Antibody substitutions against a carboxymuconolactone decarboxylase family protein

The target is a carboxymuconolactone decarboxylase family protein from Vibrionaceae.

Target sequence: MSERYLKGAEKLNELEPNGANNLIDAFNEVCPDLAKYTIEYPFGDILQRDGLDYRTRELVTIAALTALGNCQPQLNGHINGALNIGCTQKEITEVILQMSVYAGFPAAINGMTVAKEVFESRNEISV

Starting antibody Fv, with heavy (HC) and light (LC) chains each numbered sequentially: VH: QVQLVQSGAEVKKPGASVKVSCKASGYTFSYYPIHWVRQAPGQGLEWMGYINIYFNHAKYNEKFRGKATMTSDTSASTAYMELSSLRSDDTAVYYCARELYYRGFFGYWGQGTTVTVSS VL: DIVMTQSPSTLSASVGDRVTITCKASQDIKKYLAWYQQKPGKAPKLLISDATKLLSGVPSRFSGSGSGTEFTLTISSLQPDDFATYFCQQYYNYPYTFGQGTKLEIK

Folding the sequences together gives this model.
């Protein structure tokens, strides 16, 4: 396996343990290269670059996915991932709210709805 | 409130099959895999695998490959696990579970389904 | 497969005691360890994630420590509600595996 792949898998697994293996397993019979490139390029190349730390890169990712729309499963995953690596609920809500300025209120409301579900899911364990 | 509600207890003869259901509520069903964990009488817990709803893909612990089949029905928010060719050592409580936040540990559990295989 | 070994298998203690349960992994699993409590006839309940992080709603008398291959669950002052079976679980690699359990009994 390439160094890009190994570094990318480790980086993705910081957001989601076994995340790299899960992605490969999902596409191995249909298109293994989609999983491989998703690991190698975003996580192995882009997210390895100096200049922004991982926490900041995840907030930027949340902004981009909110603004794009129609990415709710990926947005759900990245909000969970951002919390796992130390971003706060406050930071995430401020990023999504800011997209009302640049992508309009429907995009911001949709993104905030996904965030609300993530926050409720993580806070509802009480026995 | 995230909840997982499983189907009722089953008594089966050796060689039969059984299909256990796990109905999820309180969250977007396709966003999180459903895992299956078994507990034989007086024993510990064994991870059996999961069904990833979004990708419609099951991953199995090799111990249970060929024994268990994991599927889902997104329109019913329900995951299923079928056990085939039942033997007496398949007698156990079977749990469905969901990860708390994509970290590999289980914050939400079904109540368990007892499957008894007796000759 | 990563083998998780708990000790002791059974522990007898009194209300107010401090108890320690140990979980050992057959290889380095970094911090990817969870602790569960299970009472008879009930599903497991998650207590601790990432070796040390106490879940919301779990009493502060529970604590976790360790990394790598050796991990410890400590209950600082036992309460009647704490008599149960405790399991550790690794989530570093598939298949996920559990310790065999530690039954905590009233003395």
């Amino acid at each position: 396996m390439s160094e890009r792949y190994l570094k990318g898998a480790e980086k993705l697994n910081e957001l989601e343990p076994n995340g790299a293996n899960n992605l490969i397993d999902a596409f191995n019979e249909v298109c293994p290269d989609l999983a491989k490139y998703t690991i190698e390029y975003p996580f192995g190349d882009i997210l390895q670059r100096d200049g922004l730390d991982y926490r900041t890169r995840e907030l930027v990712t949340i902004a981009a996915l909110t603004a794009l729309g129609n990415c709710q499963p990926q947005l759900n995953g990245h909000i969970n991932g951002a919390l796992n690596i130390g971003c706060t609920q406050k930071e995430i809500t401020e990023v999504i709210l800011q997209m009302s300025v640049y992508a309009g209120f429907p995009a911001a409301i949709n993104g905030m709805t996904v965030a609300k579900e993530v926050f409720e899911s993580r806070n509802e364990i009480s026995v | 409130q995230v909840q997982l509600v499983q189907s009722g207890a089953e008594v089966k003869k050796p060689g039969a099959s059984v299909k256990v259901s796990c109905k999820a509520s309180g969250y977007t069903f396709s966003y999180y895999p459903i895992h299956w964990v078994r507990q034989a009488p007086g024993q510990g817990l064994e991870w059996m695998g999961y069904i990833n709803i979004y990708f419609n893909h099951a991953k199995y612990n090799e111990k249970f490959r060929g024994k268990a089949t994991m599927t889902s029905d997104t329109s019913a928010s329900t995951a299923y696990m079928e056990l085939s060719s039942l033997r007496s050592d398949d007698t156990a409580v079977y749990y469905c579970a969901r990860e708390l936040y994509y970290r590999g540990f289980f914050g939400y559990w079904g109540q368990g389904t007892t499957v008894t295989v007796s000759s | 497969d990563i083998v998780m070994t708990q000790s002791p298998s059974t522990l007898s203690a009194s209300v107010g005691d401090r108890v320690t349960i140990t979980c050992k992994a057959s290889q380095d699993i970094k911090k990817y360890l969870a602790w569960y409590q299970q009472k008879p006839g009930k599903a497991p309940k998650l207590l601790i994630s990432d070796a040390t992080k106490l879940l919301s709603g779990v009493p502060s008398r529970f604590s976790g420590s360790g990394s790598g291959t050796e991990f410890t669950l400590t209950i600082s002052s036992l309460q009647p509600d704490d008599f149960a079976t405790y399991f550790c679980q690794q989530y570093y690699n598939y298949p996920y595996t559990f310790g065999q359990g530690t039954k905590l009994e009233i003395k």

Every structure here, and every gain, loss or lack of change in binding, is computed rather than measured.

1. Problem: HC Y27 and LC Y92 graze target E117 and N18, respectively. HC Y101 rests on target R122 and hydrogen-bonds through its backbone to target N84. Rank HC Y27N + HC Y101H + LC Y92F against the starting design, the first incumbent: which is predicted to bind more strongly? Solution: The incumbent, by far. The candidate has no reliable modelled placement, and this comparison cannot separate the three substitutions.

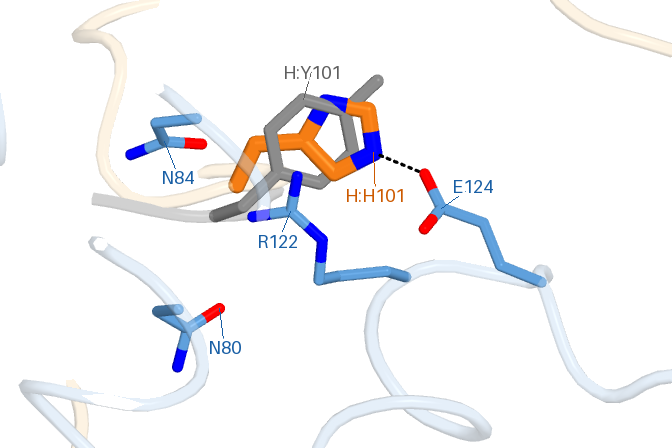
HC Y101H is shown with the old side chain in gray, the new in orange, and target N80, N84, R122 and E124 in blue. Only one of the repeated predictions is pictured each time, with dashes for its possible hydrogen bonds; the description keeps to bonds found in a majority of the models.

2. Problem: HC Y50 hydrogen-bonds to target N22, HC K59 forms a salt bridge with target D25, and HC R98 hydrogen-bonds to target S121. What happens to binding with HC Y50W + HC K59V + HC R98S? Solution: Predicted binding gets much weaker, and the new contacts are uncertain. Disturbing these polar interactions together may be too costly.

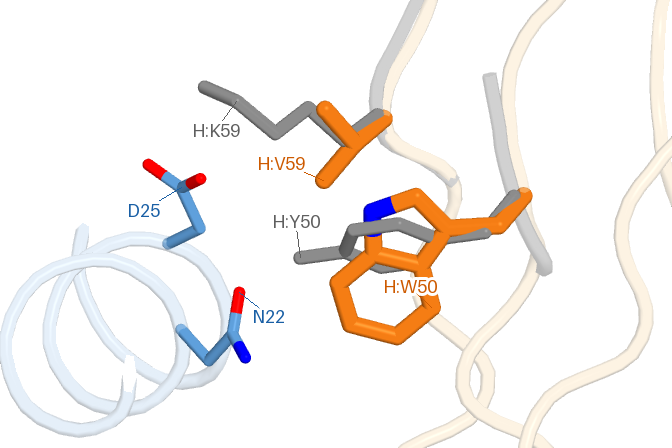
HC Y50W and HC K59V appear with target N22 and D25.

3. Problem: HC Y27 only brushes target E117. Could HC Y27N alone give a tighter hold? Solution: No, the predicted hold is far looser, with no dependable bound structure. So slight a contact does not explain the loss; the ring may instead support the shape of CDR-H1. This substitution could account for candidate 1 by itself.

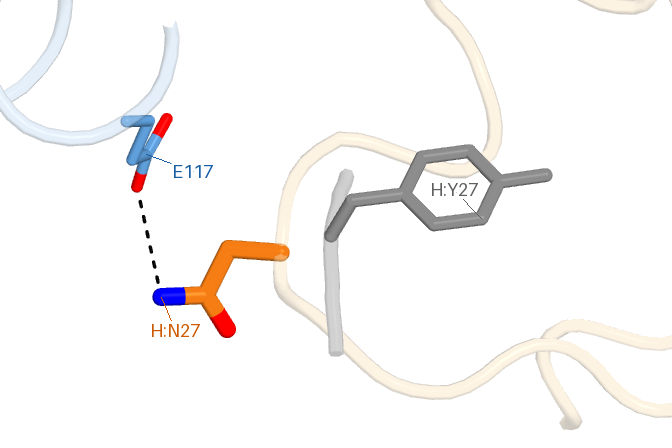
HC Y27N appears with target E117.

4. Problem: HC F55, in CDR-H2, lies against target A26 and F27. Rank HC F55G against the incumbent: which is expected to bind more strongly? Solution: The incumbent, by a wide margin. The candidate cannot be placed with confidence. Glycine probably leaves this hydrophobic patch uncovered and may loosen the loop.

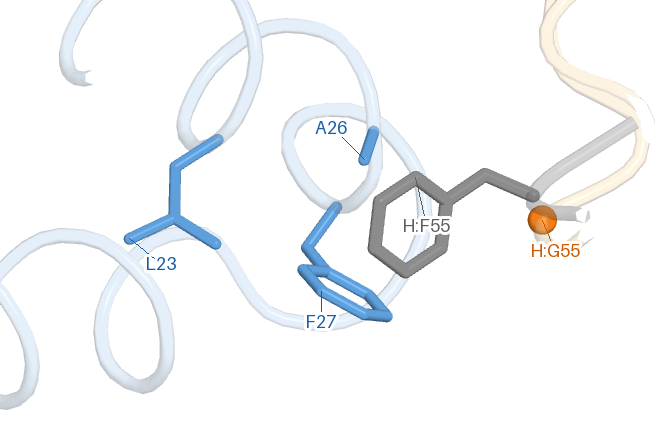
HC F55G is shown beside target L23, A26 and F27.

5. Problem: HC K59, in CDR-H2, pairs with the negative charge of target D25. What happens to binding with HC K59M? Solution: It is predicted to weaken. Methionine still touches target D25 but cannot form the salt bridge, suggesting that positive charge matters here.

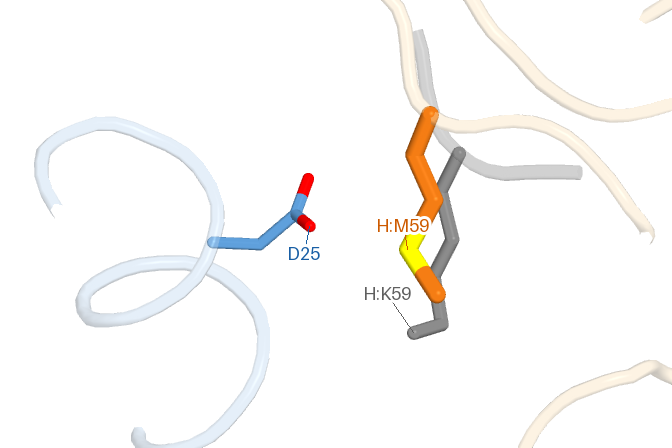
HC K59M appears with target D25.

6. Problem: HC Y31, in CDR-H1, nestles against target Q72, P73, N76 and E117. Could HC Y31K tighten the hold? Solution: No, the computed hold is much looser, and no clear binding arrangement emerges. A flexible, charged side chain may suit this largely uncharged patch poorly, despite the nearby glutamate.

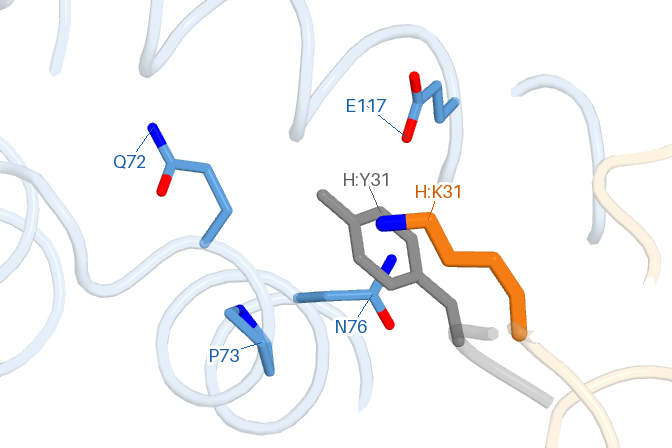
HC Y31K is shown with target Q72, P73, N76 and E117.

7. Problem: LC Y94, in CDR-L3, contacts target N18 and N22, hydrogen-bonding to the latter. Rank LC Y94A against the incumbent: which is predicted to bind more strongly? Solution: Neither; they look equivalent, so the incumbent stays. The backbones of LC A94 and LC Y92 now hydrogen-bond to target N18, and LC Y32 meets target P17. These contacts may offset the lost ring.

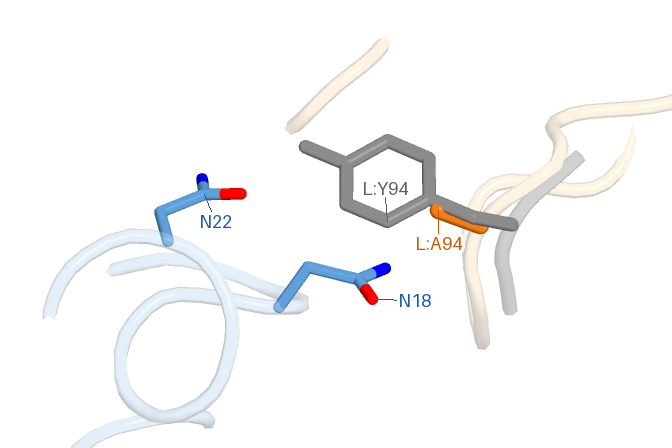
LC Y94A appears with target N18 and N22.

8. Problem: HC Y31 covers target Q72, P73, N76 and E117. What happens to binding with HC Y31V? Solution: Predicted binding falls sharply, leaving no trustworthy picture of the contacts. Short, branched valine offers neither a broad ring nor a polar group, which may leave it ill matched to this surface.

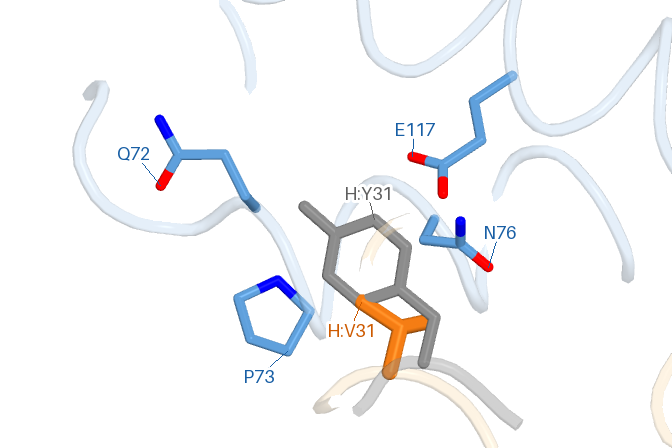
HC Y31V is shown with target Q72, P73, N76 and E117.

9. Problem: HC Y31 occupies that same patch. In CDR-H3, HC R103 leans on target P17 and N84, and HC G107 skims target I125. Could HC Y31A + HC R103F + HC G107R give a tighter hold? Solution: No, a far looser one is predicted, with the placement unresolved. Trimming HC Y31 to alanine is a plausible cause, but either CDR-H3 substitution could contribute.

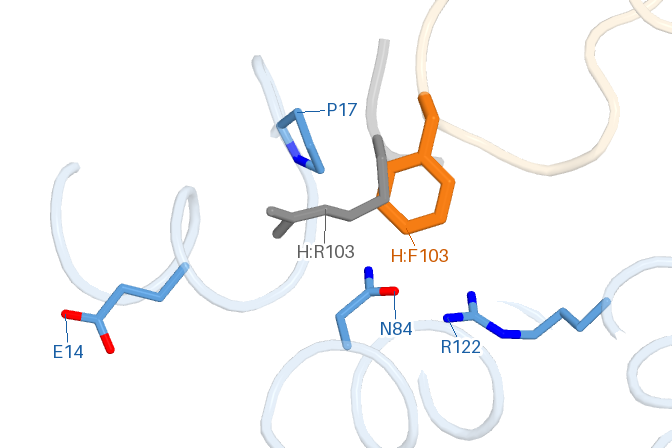
HC R103F appears with target E14, P17, N84 and R122.

10. Problem: HC Y31 contacts target Q72, P73, N76 and E117, HC F55 covers target A26 and F27, and LC N93 grazes target N18. Rank HC Y31N + HC F55V + LC N93S against the incumbent: which is expected to bind more strongly? Solution: They look about equal, and the starting design remains the incumbent. HC N31 retains only target N76, HC V55 keeps both hydrophobic partners, LC S93 still grazes target N18, and LC Y32 gains target P17. In this combination, polar asparagine and nonpolar valine apparently stand in adequately for the rings.

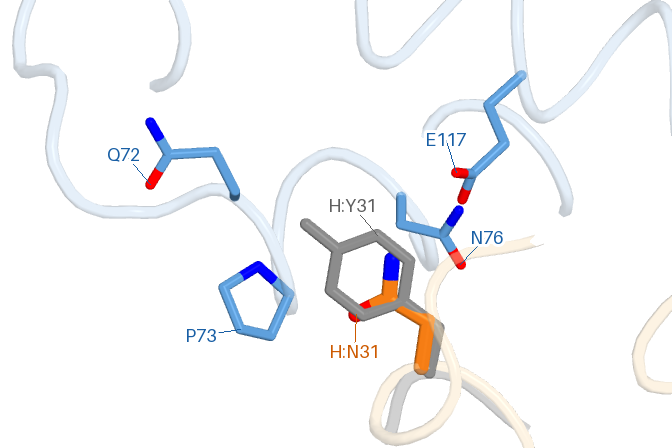
HC Y31N is shown with target Q72, P73, N76 and E117.

11. Problem: HC N52, in CDR-H2, makes no consistent target contact. What happens to binding with HC N52Q? Solution: Predicted binding improves, and this candidate becomes the incumbent. Glutamine, one methylene longer, just reaches target N22, though so faint a contact hardly explains the gain.

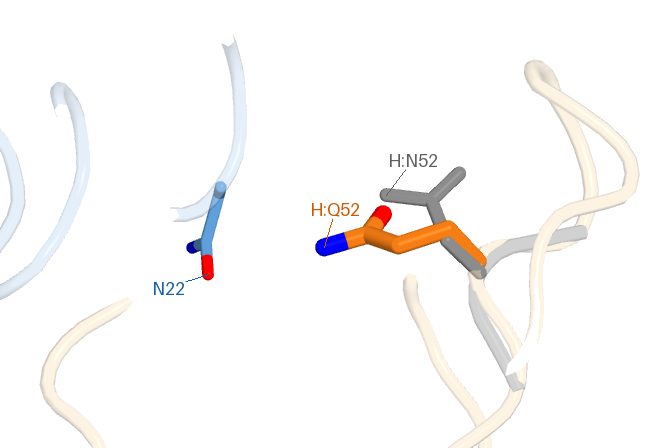
HC N52Q appears with target N22.

12. Problem: In the incumbent, HC Y31 touches target Q72, P73 and N76, and HC K59 pairs with target D25. HC Y101 rests on target R122, its backbone hydrogen-bonded to target N84. Could HC Y31F + HC K59R + HC Y101G tighten the hold? Solution: Yes, a tighter hold is predicted, and all three carry forward. HC F31 keeps the packing, HC R59 keeps the salt bridge, and the HC G101 backbone hydrogen-bonds to both target N84 and R122. New hydrogen bonds join HC Y32 to target N76, HC Y50 to target D25, and HC Q52 to the target N22 backbone. Meanwhile, HC H57 loses target A26 and HC R103 loses target P17. The loops may settle into a better polar fit, but no single substitution can be credited.

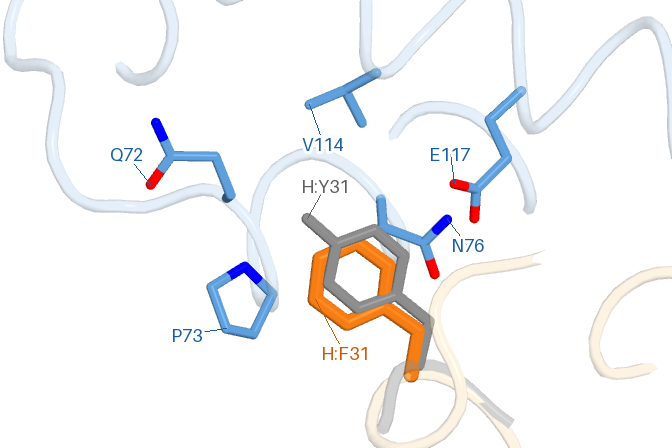
HC Y31F is shown with target Q72, P73, N76, V114 and E117.

13. Problem: LC Y92, in CDR-L3, has only marginal contact with target N18. Rank LC Y92I against the incumbent: which is predicted to bind more strongly? Solution: Neither stands out, so the incumbent is kept. LC I92 hydrogen-bonds to target N18 through its backbone, suggesting that the side chain contributes little directly.

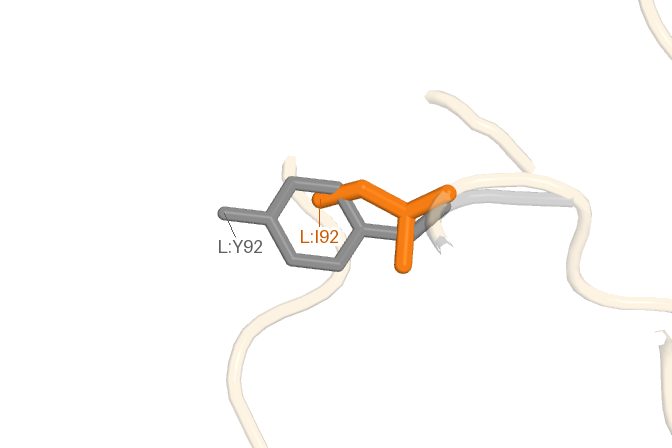
LC Y92I is shown with no target residue near enough to draw.

14. Problem: HC Q52 hydrogen-bonds to the backbone of target N22. What happens to binding with the reversal HC Q52N? Solution: Predicted binding is roughly unchanged, and glutamine stays. Asparagine makes no lasting contact, so the bond seems dispensable here. The earlier advantage of glutamine may depend on the surrounding sequence.

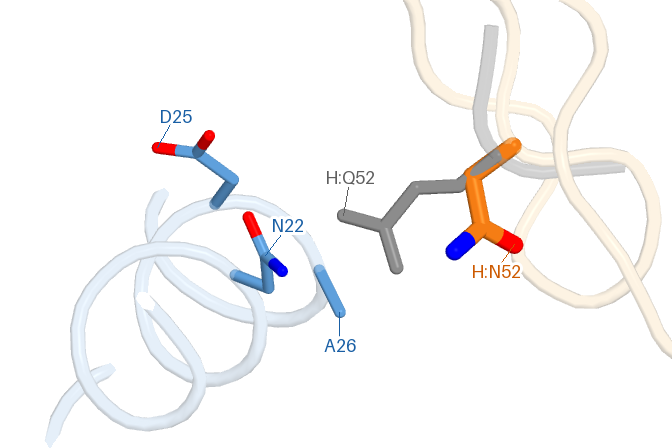
HC Q52N appears with target N22, D25 and A26.

15. Problem: HC F31 lies against target Q72, P73 and N76. HC H57, in CDR-H2, touches target D25 and hydrogen-bonds to its backbone. Could HC F31W + HC H57R give a tighter hold? Solution: Yes, the modelled hold tightens, and both join the incumbent. HC W31 extends the packing to target V114 and E117. HC R57 keeps the histidine's contacts, reaches target A26 and forms a salt bridge with target E29, while HC R59 now also presses against target D25. The larger ring and added charge pair may both help, though their effects are not separated.

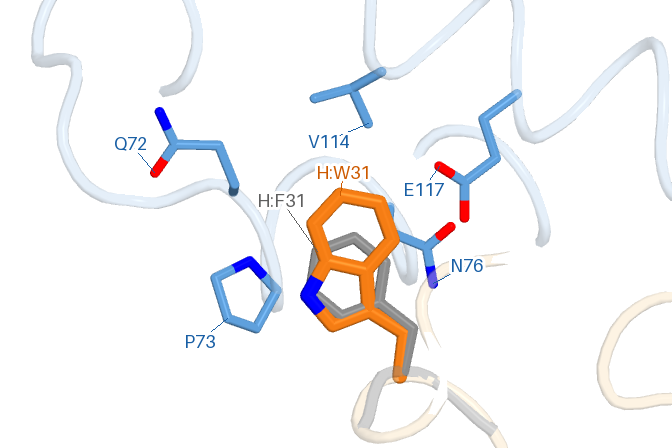
HC F31W is shown with target Q72, P73, N76, V114 and E117.

16. Problem: HC Y102, in CDR-H3, sits against target E16 and G77 and hydrogen-bonds to target N76. Rank HC Y102N against the incumbent: which is expected to bind more strongly? Solution: The candidate appears stronger in the prediction and becomes the incumbent. HC N102 retains only target E16, so the contacts do not explain the gain. A smaller side chain might ease crowding.

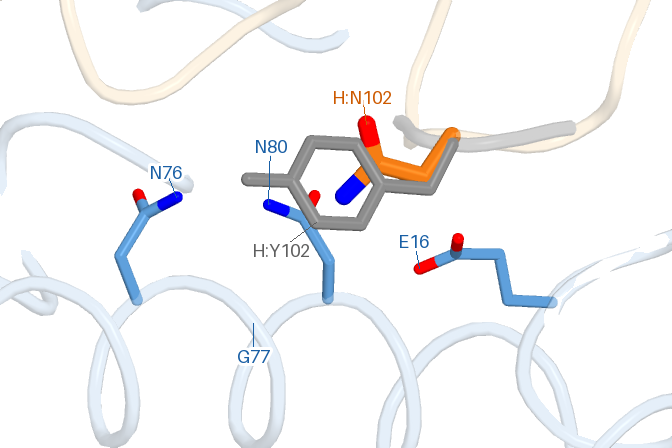
HC Y102N appears with target E16, N76, G77 and N80.

The best design overall is candidate 16, which is predicted to bind far more strongly than the start and has a confidently modelled interface. It carries HC Y31W + HC N52Q + HC H57R + HC K59R + HC Y101G + HC Y102N, with the LC unchanged.

Final sequence: VH: QVQLVQSGAEVKKPGASVKVSCKASGYTFSWYPIHWVRQAPGQGLEWMGYIQIYFNRARYNEKFRGKATMTSDTSASTAYMELSSLRSDDTAVYYCARELGNRGFFGYWGQGTTVTVSS VL: DIVMTQSPSTLSASVGDRVTITCKASQDIKKYLAWYQQKPGKAPKLLISDATKLLSGVPSRFSGSGSGTEFTLTISSLQPDDFATYFCQQYYNYPYTFGQGTKLEIK

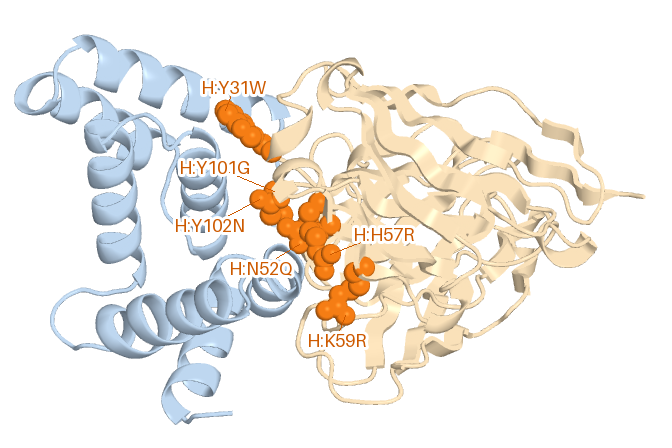
The whole final complex shows the target in pale blue, the binder in pale orange, and side chains that differ from the start as orange spheres.

Against this target, the predictions favor a broad aromatic ring at HC 31, spanning target Q72, P73, N76, V114 and E117. In CDR-H2, they favor positive side chains at HC 57 and HC 59, facing target E29 and D25, and a hydrophobic one at HC 55 over target A26 and F27. The tryptophan and both arginines are supported only by combined substitutions. Small residues suit HC 101 and HC 102, with an isolated benefit only for HC N102, while the value of HC Q52 seems to depend on context.

Retained hydrogen bonds also support the modelled interface: HC T28 to target E117, HC Y32 to target N80, HC Y50 to target N22, and LC Y91 and LC Y96 to target N18. LC 92 tolerates isoleucine and LC 94 tolerates alanine. The predictions argue against asparagine at HC 27, lysine or valine at HC 31, glycine at HC 55, and removing the positive charge at HC 59.